# Substitutions in a minibinder against a DsbA family oxidoreductase

The target was a DsbA family oxidoreductase from uncultured Veillonella sp.

Target sequence: MRHIRVYFDFCCPYCYNEHEFLKVIKKETKEPIEVEYFSWEIHPDTALEGIDFNLSDPYEHQKKLNELGKPVGATPGDMFKIYNTKKALQILEEAIKQGVQEEYVDLVFQAYFVEQVNIADDAVILKLAEKAGVKEAQKVLADGRYLDTILAHDDHCMKIGLEYVPTIEEDGKIILSGALTFDDMKKEFLK

Starting binder sequence: MIDEEFLRKLEELLKNRNDGDDVLTYEEKNEKGEYLRVSLIKISVDDDEIKYRATAYYYDDDPFLLRKYVAYVYVKKNGEVIIEDVLDR

All structures and binding outcomes described here are computational predictions, with no experimental measurement behind them.

## Variant 1: R53→Q + Y69→W + L87→V

Binder R53, on strand 3, formed salt bridges with target D154 and D155 and lay against target L151. Binder Y69 grazed target M158, and L87 rested on target K159. The variant was predicted to bind less avidly than the parent sequence. All three new side chains made only marginal contact. Neutral glutamine cannot form salt bridges with the aspartates, which probably contributed.

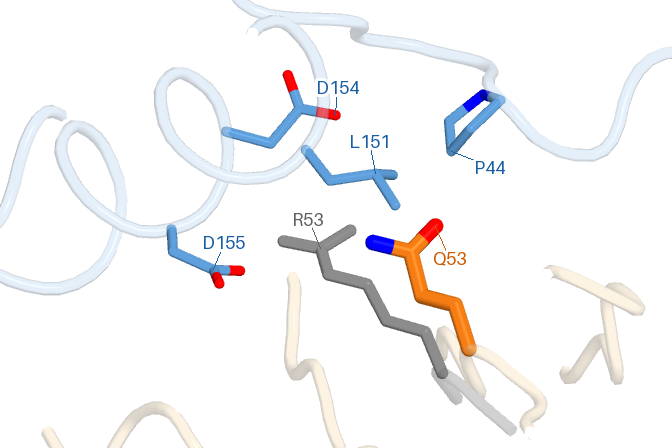
R53→Q beside target P44, L151, D154 and D155, with the old side chain gray, the new one orange and target residues blue. In every panel, a dashed line is a polar contact in that particular model; the text follows the consensus of the predictions, so the two can differ.

## Variant 2: R37→P + Y69→F + Y72→F

Binder R37, on strand 2, formed a salt bridge with target D45. On binder strand 4, Y69 skimmed target M158 and Y72 hydrogen-bonded to target D155. The computed verdict was strongly detrimental, and no reliable binding mode emerged. Removing the charge and the Y72 hydroxyl may have weakened two separate anchors, while proline could have distorted the strand.

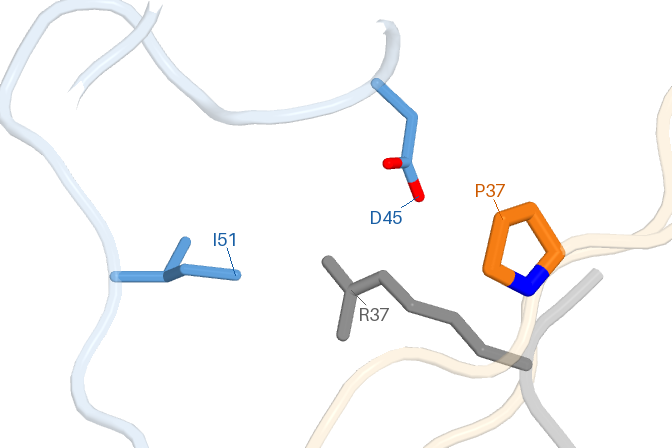
R37→P near target D45 and I51.

## Variant 3: E27→P + R53→K + R89→V

Binder E27 lightly touched target N54, R53 paired with target D154 and D155, and the backbone of R89 hydrogen-bonded to target K159. Scoring suggested much poorer binding, with the binder's placement uncertain. Lysine preserved the positive charge, so proline in strand 1 or the loss of arginine's broad hydrogen-bonding group may have mattered.

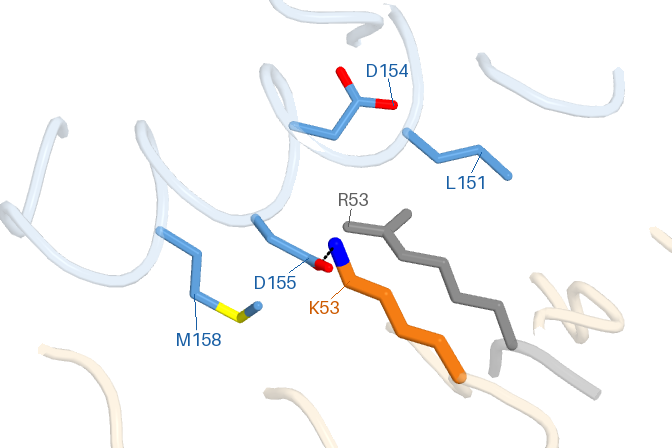
R53→K near target L151, D154, D155 and M158.

## Variant 4: Y35→D + R37→E + F64→P

Binder Y35 lay against target N54, and R37 paired with target D45. Binder loop residue F64 nestled among target C11, C12, P13, Y14, H43, M79 and I82. Put simply, the variant was expected to stick far less tightly. It could not be positioned with confidence. Glutamate would likely repel target D45, and proline could hardly fill the space left by phenylalanine.

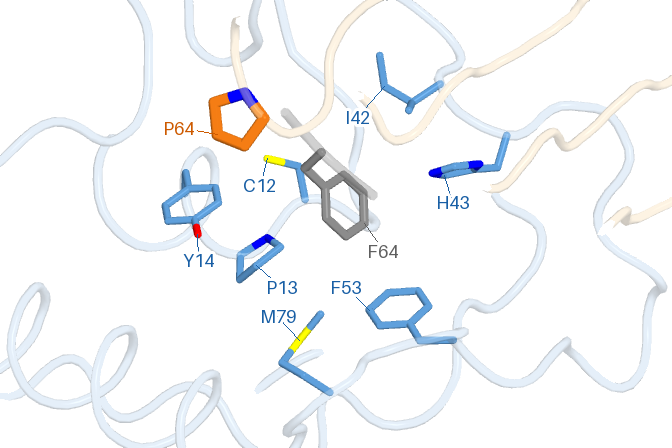
F64→P, with the variant laid onto the earlier pose, near target C12, P13, Y14, I42, H43, F53 and M79.

## Variant 5: D62→T + F64→H + L65→E

In the binder loop, D62 hydrogen-bonded to target Y14 and H61, F64 occupied the pocket beside the target cysteines, and L65 brushed target Y164. The variant was predicted to bind much less avidly than the parent sequence. None of the new residues kept a stable contact. Polar replacements at 64 and 65 probably suited this largely nonpolar surface poorly, and the hydrogen bonds from 62 were also gone.

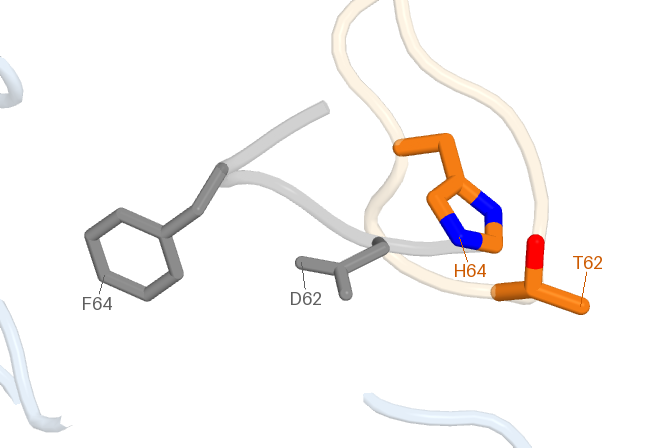
F64→H and D62→T, with the old binder laid onto the new pose and no target residue close enough to draw.

## Variant 6: K15→E + T55→S + Y57→M

Binder K15, in helix 1, and T55, on strand 3, had no persistent target contact. Binder Y57 lay against target I42 and P44 and hydrogen-bonded to the I42 backbone. The combination was scored as beneficial to predicted binding and became the parent sequence.

Binder M57 retained contact with target P44, S55 grazed it, and E15 remained out of contact. Binder L66 now reached target I42, and D61 gained a hydrogen bond to the backbone of target S56. Replacing the rigid ring may have let the loop settle, although no substitution was tested alone.

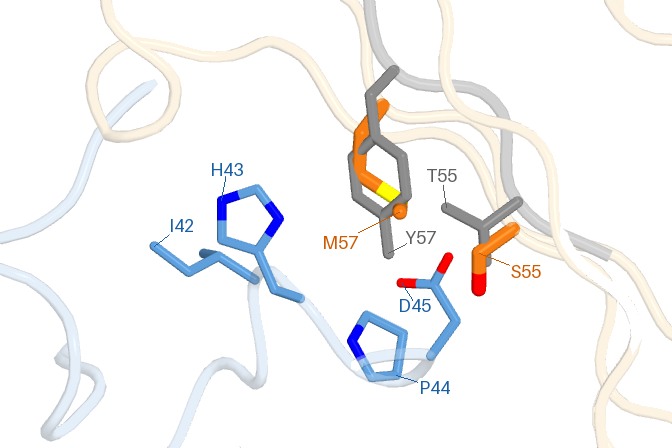
Y57→M and T55→S near target I42, H43, P44 and D45.

## Variant 7: I43→L + R53→K + K68→G

Binder I43 and R53 contacted target L151, with R53 also bridging to target D154 and D155. Binder K68, on strand 4, lay against target W40, hydrogen-bonded to the backbone of target E41 and paired with target D154. Scoring pointed to much poorer binding. Binder L43 kept its packing and K53 its salt bridges, whereas G68 merely grazed target M158. Losing the K68 side chain was therefore a plausible cause.

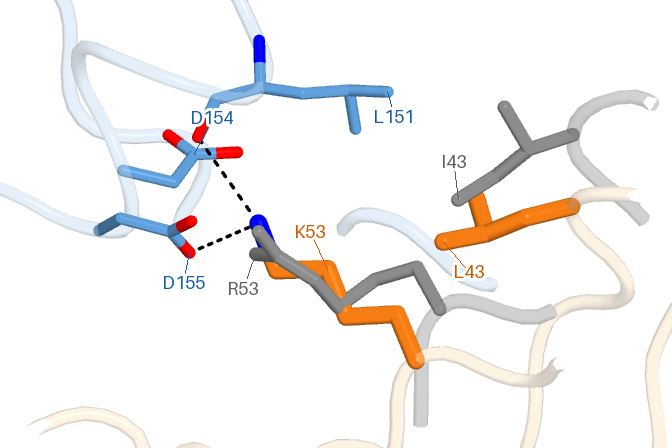
R53→K and I43→L near target L151, D154 and D155.

## Variant 8: F64→W + L66→Y + K68→R

Binder F64 filled the pocket beside the cysteines, L66 touched target I42, and K68 engaged target W40, E41 and D154. In short, the modelled variant stuck less tightly. Binder W64 stayed in the pocket and hydrogen-bonded to the backbone of target C11, as Y66 did to that of target I42. Binder R68 kept the bond to target E41 and met target M158, but lost target W40 and D154. Those losses may have outweighed the new bonds.

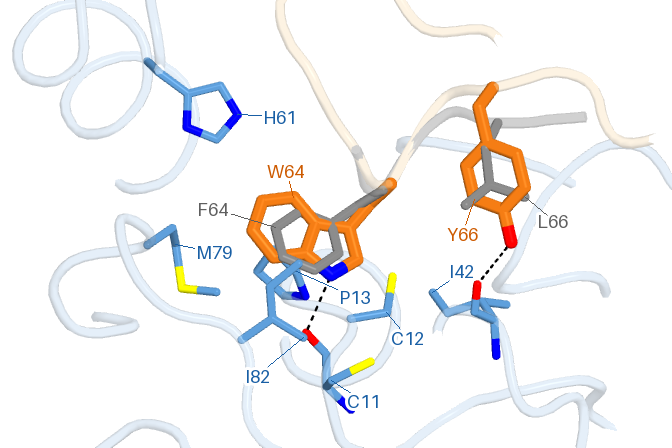
F64→W and L66→Y among target C11, C12, P13, I42, H61, M79 and I82.

## Variant 9: D61→I + L66→Q + Y72→F

Binder D61 touched target L55 and hydrogen-bonded to target S56. Binder L66 rested on target I42, and Y72 bonded to target D155. Binding was predicted to be far less avid than with the parent sequence, and no dependable complex was obtained. Neither isoleucine nor phenylalanine can make side-chain hydrogen bonds, which may explain the decline.

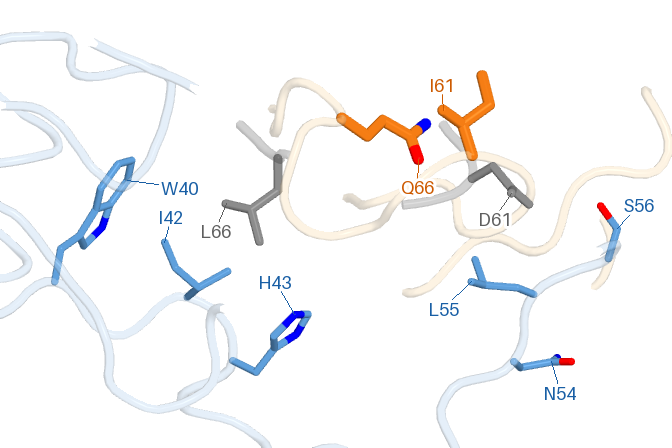
D61→I and L66→Q near target W40, I42, H43, N54, L55 and S56.

## Variant 10: I41→M + D61→P + K68→E

Binder I41, on strand 2, lay against target P44 and D45. Binder D61 held target S56, and K68 paired with target D154 beside target W40. The computed effect was strongly detrimental. The binder shifted, bringing M41 against target K86 and L151 and breaking the salt bridge between binder R37 and target D45. Binder P61 made only glancing contacts, and E68 packed against target M158. Charge reversal near target D154 and the lost bonds to target S56 may both have promoted the shift.

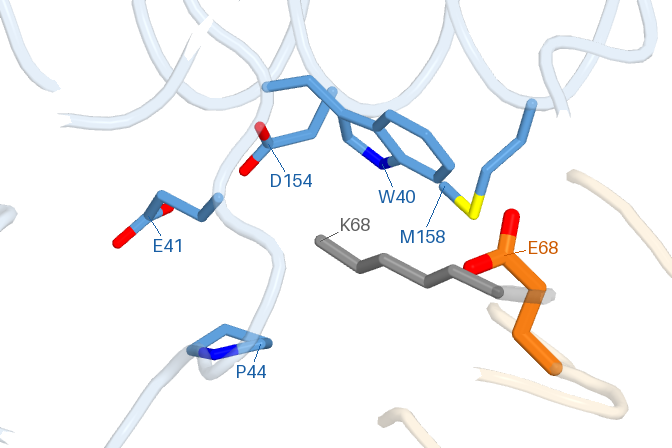
K68→E near target W40, E41, P44, D154 and M158.

## Variant 11: Y35→F + F64→Y + Y72→S

Binder Y35 and Y72 hydrogen-bonded to target N54 and D155, respectively, while F64 sat in the pocket. Scoring indicated much poorer binding, without a trustworthy pose. Serine was probably too short to reach target D155, and the pocket may not have accommodated an added hydroxyl.

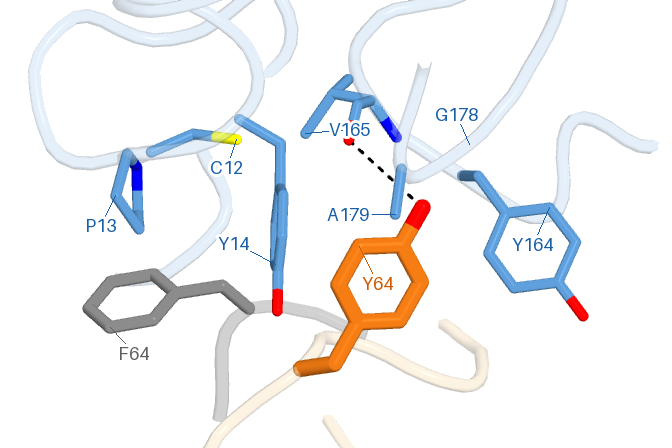
F64→Y near target C12, P13, Y14, Y164, V165, G178 and A179.

## Variant 12: S44→G + L65→F + Y69→G

Binder S44, on strand 2, had no lasting target contact, L65 touched target Y14, and Y69 lay against target M158. Put simply, this variant was predicted to stick more tightly, and it became the parent sequence.

Binder F65 spanned target Y14, Y164 and A179, while G44 stayed out of contact and G69 only brushed target M158. Binder F64 gained target I42 and H43, and K68 exchanged its salt bridge for a hydrogen bond to the target I42 backbone. Broader aromatic packing at 65 was a likely contributor, though the glycines could also have helped.

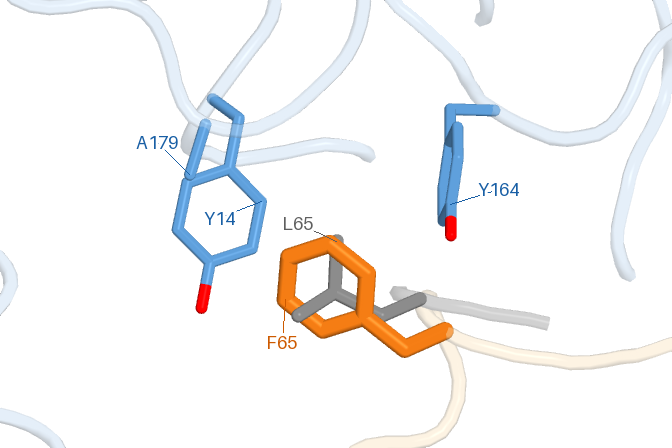
L65→F beside target Y14, Y164 and A179.

## Variant 13: F65→Y + K68→P + V70→F

Binder F65 covered target Y14, Y164 and A179. Binder K68 touched target W40 and M158 and bonded to the target I42 backbone, while V70 also touched target M158. The variant was expected to bind far less avidly than the parent sequence. The packing persisted and binder Y65 added a hydrogen bond to the target A179 backbone, but P68 lost the bond to target I42. These small changes did not readily explain so large a drop, although proline may have strained strand 4.

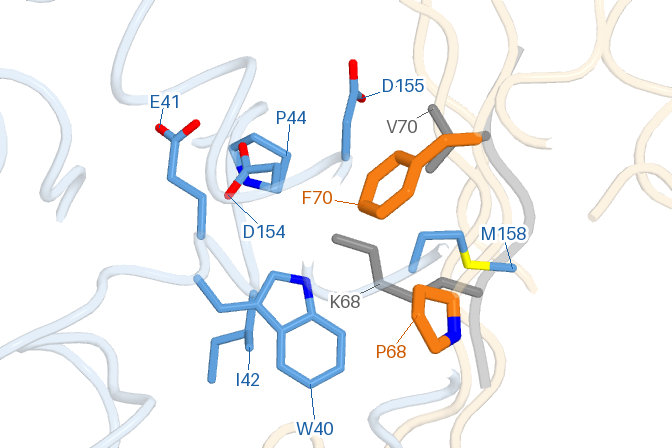
K68→P and V70→F near target W40, E41, I42, P44, D154, D155 and M158.

## Variant 14: Y26→S + Y35→N + V70→S

Binder Y26 had no consistent target contact, Y35 grazed target N54, and V70 rested on target M158. The computed verdict was essentially inconsequential, and the parent sequence was retained. Binder S26 and N35 made no stable contacts, while S70 hydrogen-bonded to target D154, perhaps offsetting the lost packing.

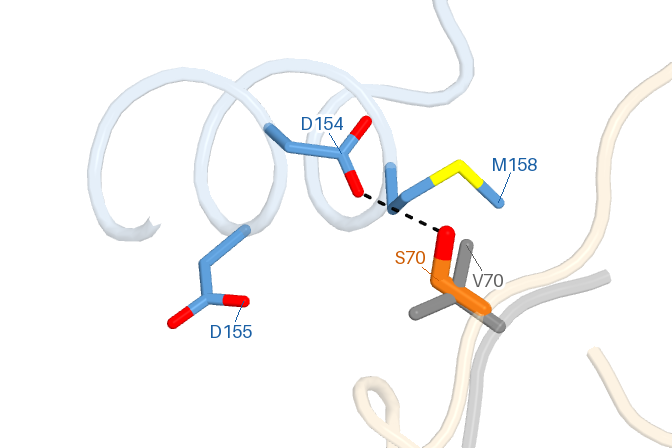
V70→S near target D154, D155 and M158.

## Variant 15: V23→E + R37→Y + D62→A

Binder V23 and R37 both contacted target D45, the latter through a salt bridge, and D62 hydrogen-bonded to target Y14 and H61. Scoring suggested much poorer binding, and the pose was unresolved. Exchanging a nearby positive charge for a negative one probably disfavored target D45, while alanine could not supply the loop's hydrogen bonds.

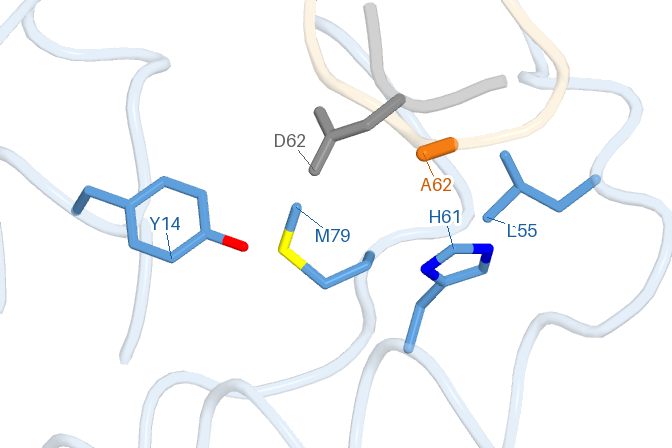
D62→A near target Y14, L55, H61 and M79.

## Variant 16: Y35→H + F64→L + V86→Y

Binder Y35 skimmed target N54, F64 filled the pocket, and V86 lay against target D155 and M158. In plain terms, the variant was predicted to stick far less tightly. No convincing arrangement was found. Since position 35 had tolerated asparagine, an underfilled pocket or crowding by binder Y86 seemed the likelier cause.

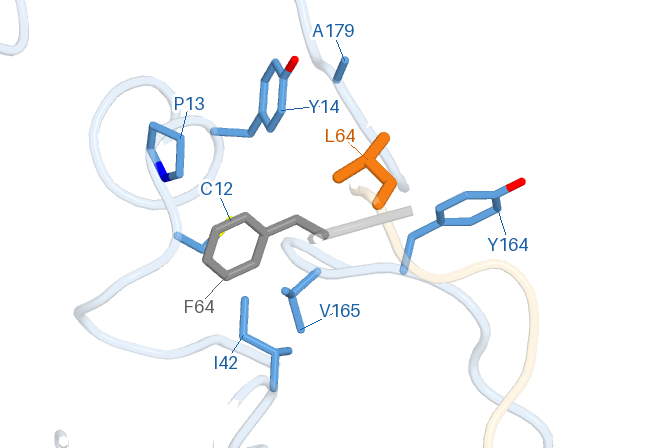
F64→L near target C12, P13, Y14, I42, Y164, V165 and A179.

## Final design and target preferences

Variant 12 was the best design, carrying K15→E + S44→G + T55→S + Y57→M + L65→F + Y69→G. Its modelled interface was confident, and its predicted binding was far better than that of the starting binder.

Final binder sequence: MIDEEFLRKLEELLENRNDGDDVLTYEEKNEKGEYLRVSLIKIGVDDDEIKYRASAMYYDDDPFFLRKGVAYVYVKKNGEVIIEDVLDR

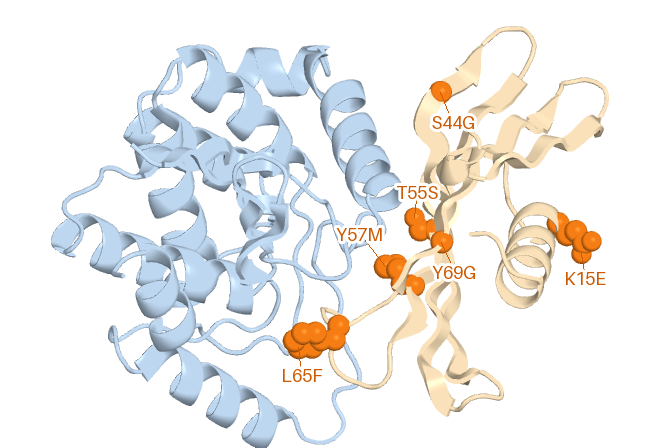
The final complex, with the target pale blue, the binder pale orange and side chains that differ from the start as orange spheres.

Because substitutions always came in groups, preferences at single positions remained inferences. The predictions favored a binder loop with phenylalanine at 64, beside target C11 to Y14, and another at 65, across target Y14, Y164 and A179. Every variant replacing F64 fared worse, even with another aromatic residue. Aspartates were favored at binder 61 and 62, hydrogen-bonding to target S56 and to target Y14 and H61, respectively.

On the binder sheet, the predictions favored R37 opposite target D45, R53 and the Y72 hydroxyl opposite target D155, and K68 along target W40 and the I42 backbone. Nonpolar I41, I43, V86 and L87 supplied packing around target P44, L151, M158 and K159. Binder positions 26, 35 and 70 tolerated small polar residues, and the tyrosines at 57 and 69 appeared dispensable. The predictions argued against acidic residues facing the target's aspartates, prolines in the strands, polar replacements at 64, and removal of the hydrogen-bonding groups at 61, 62 and 72.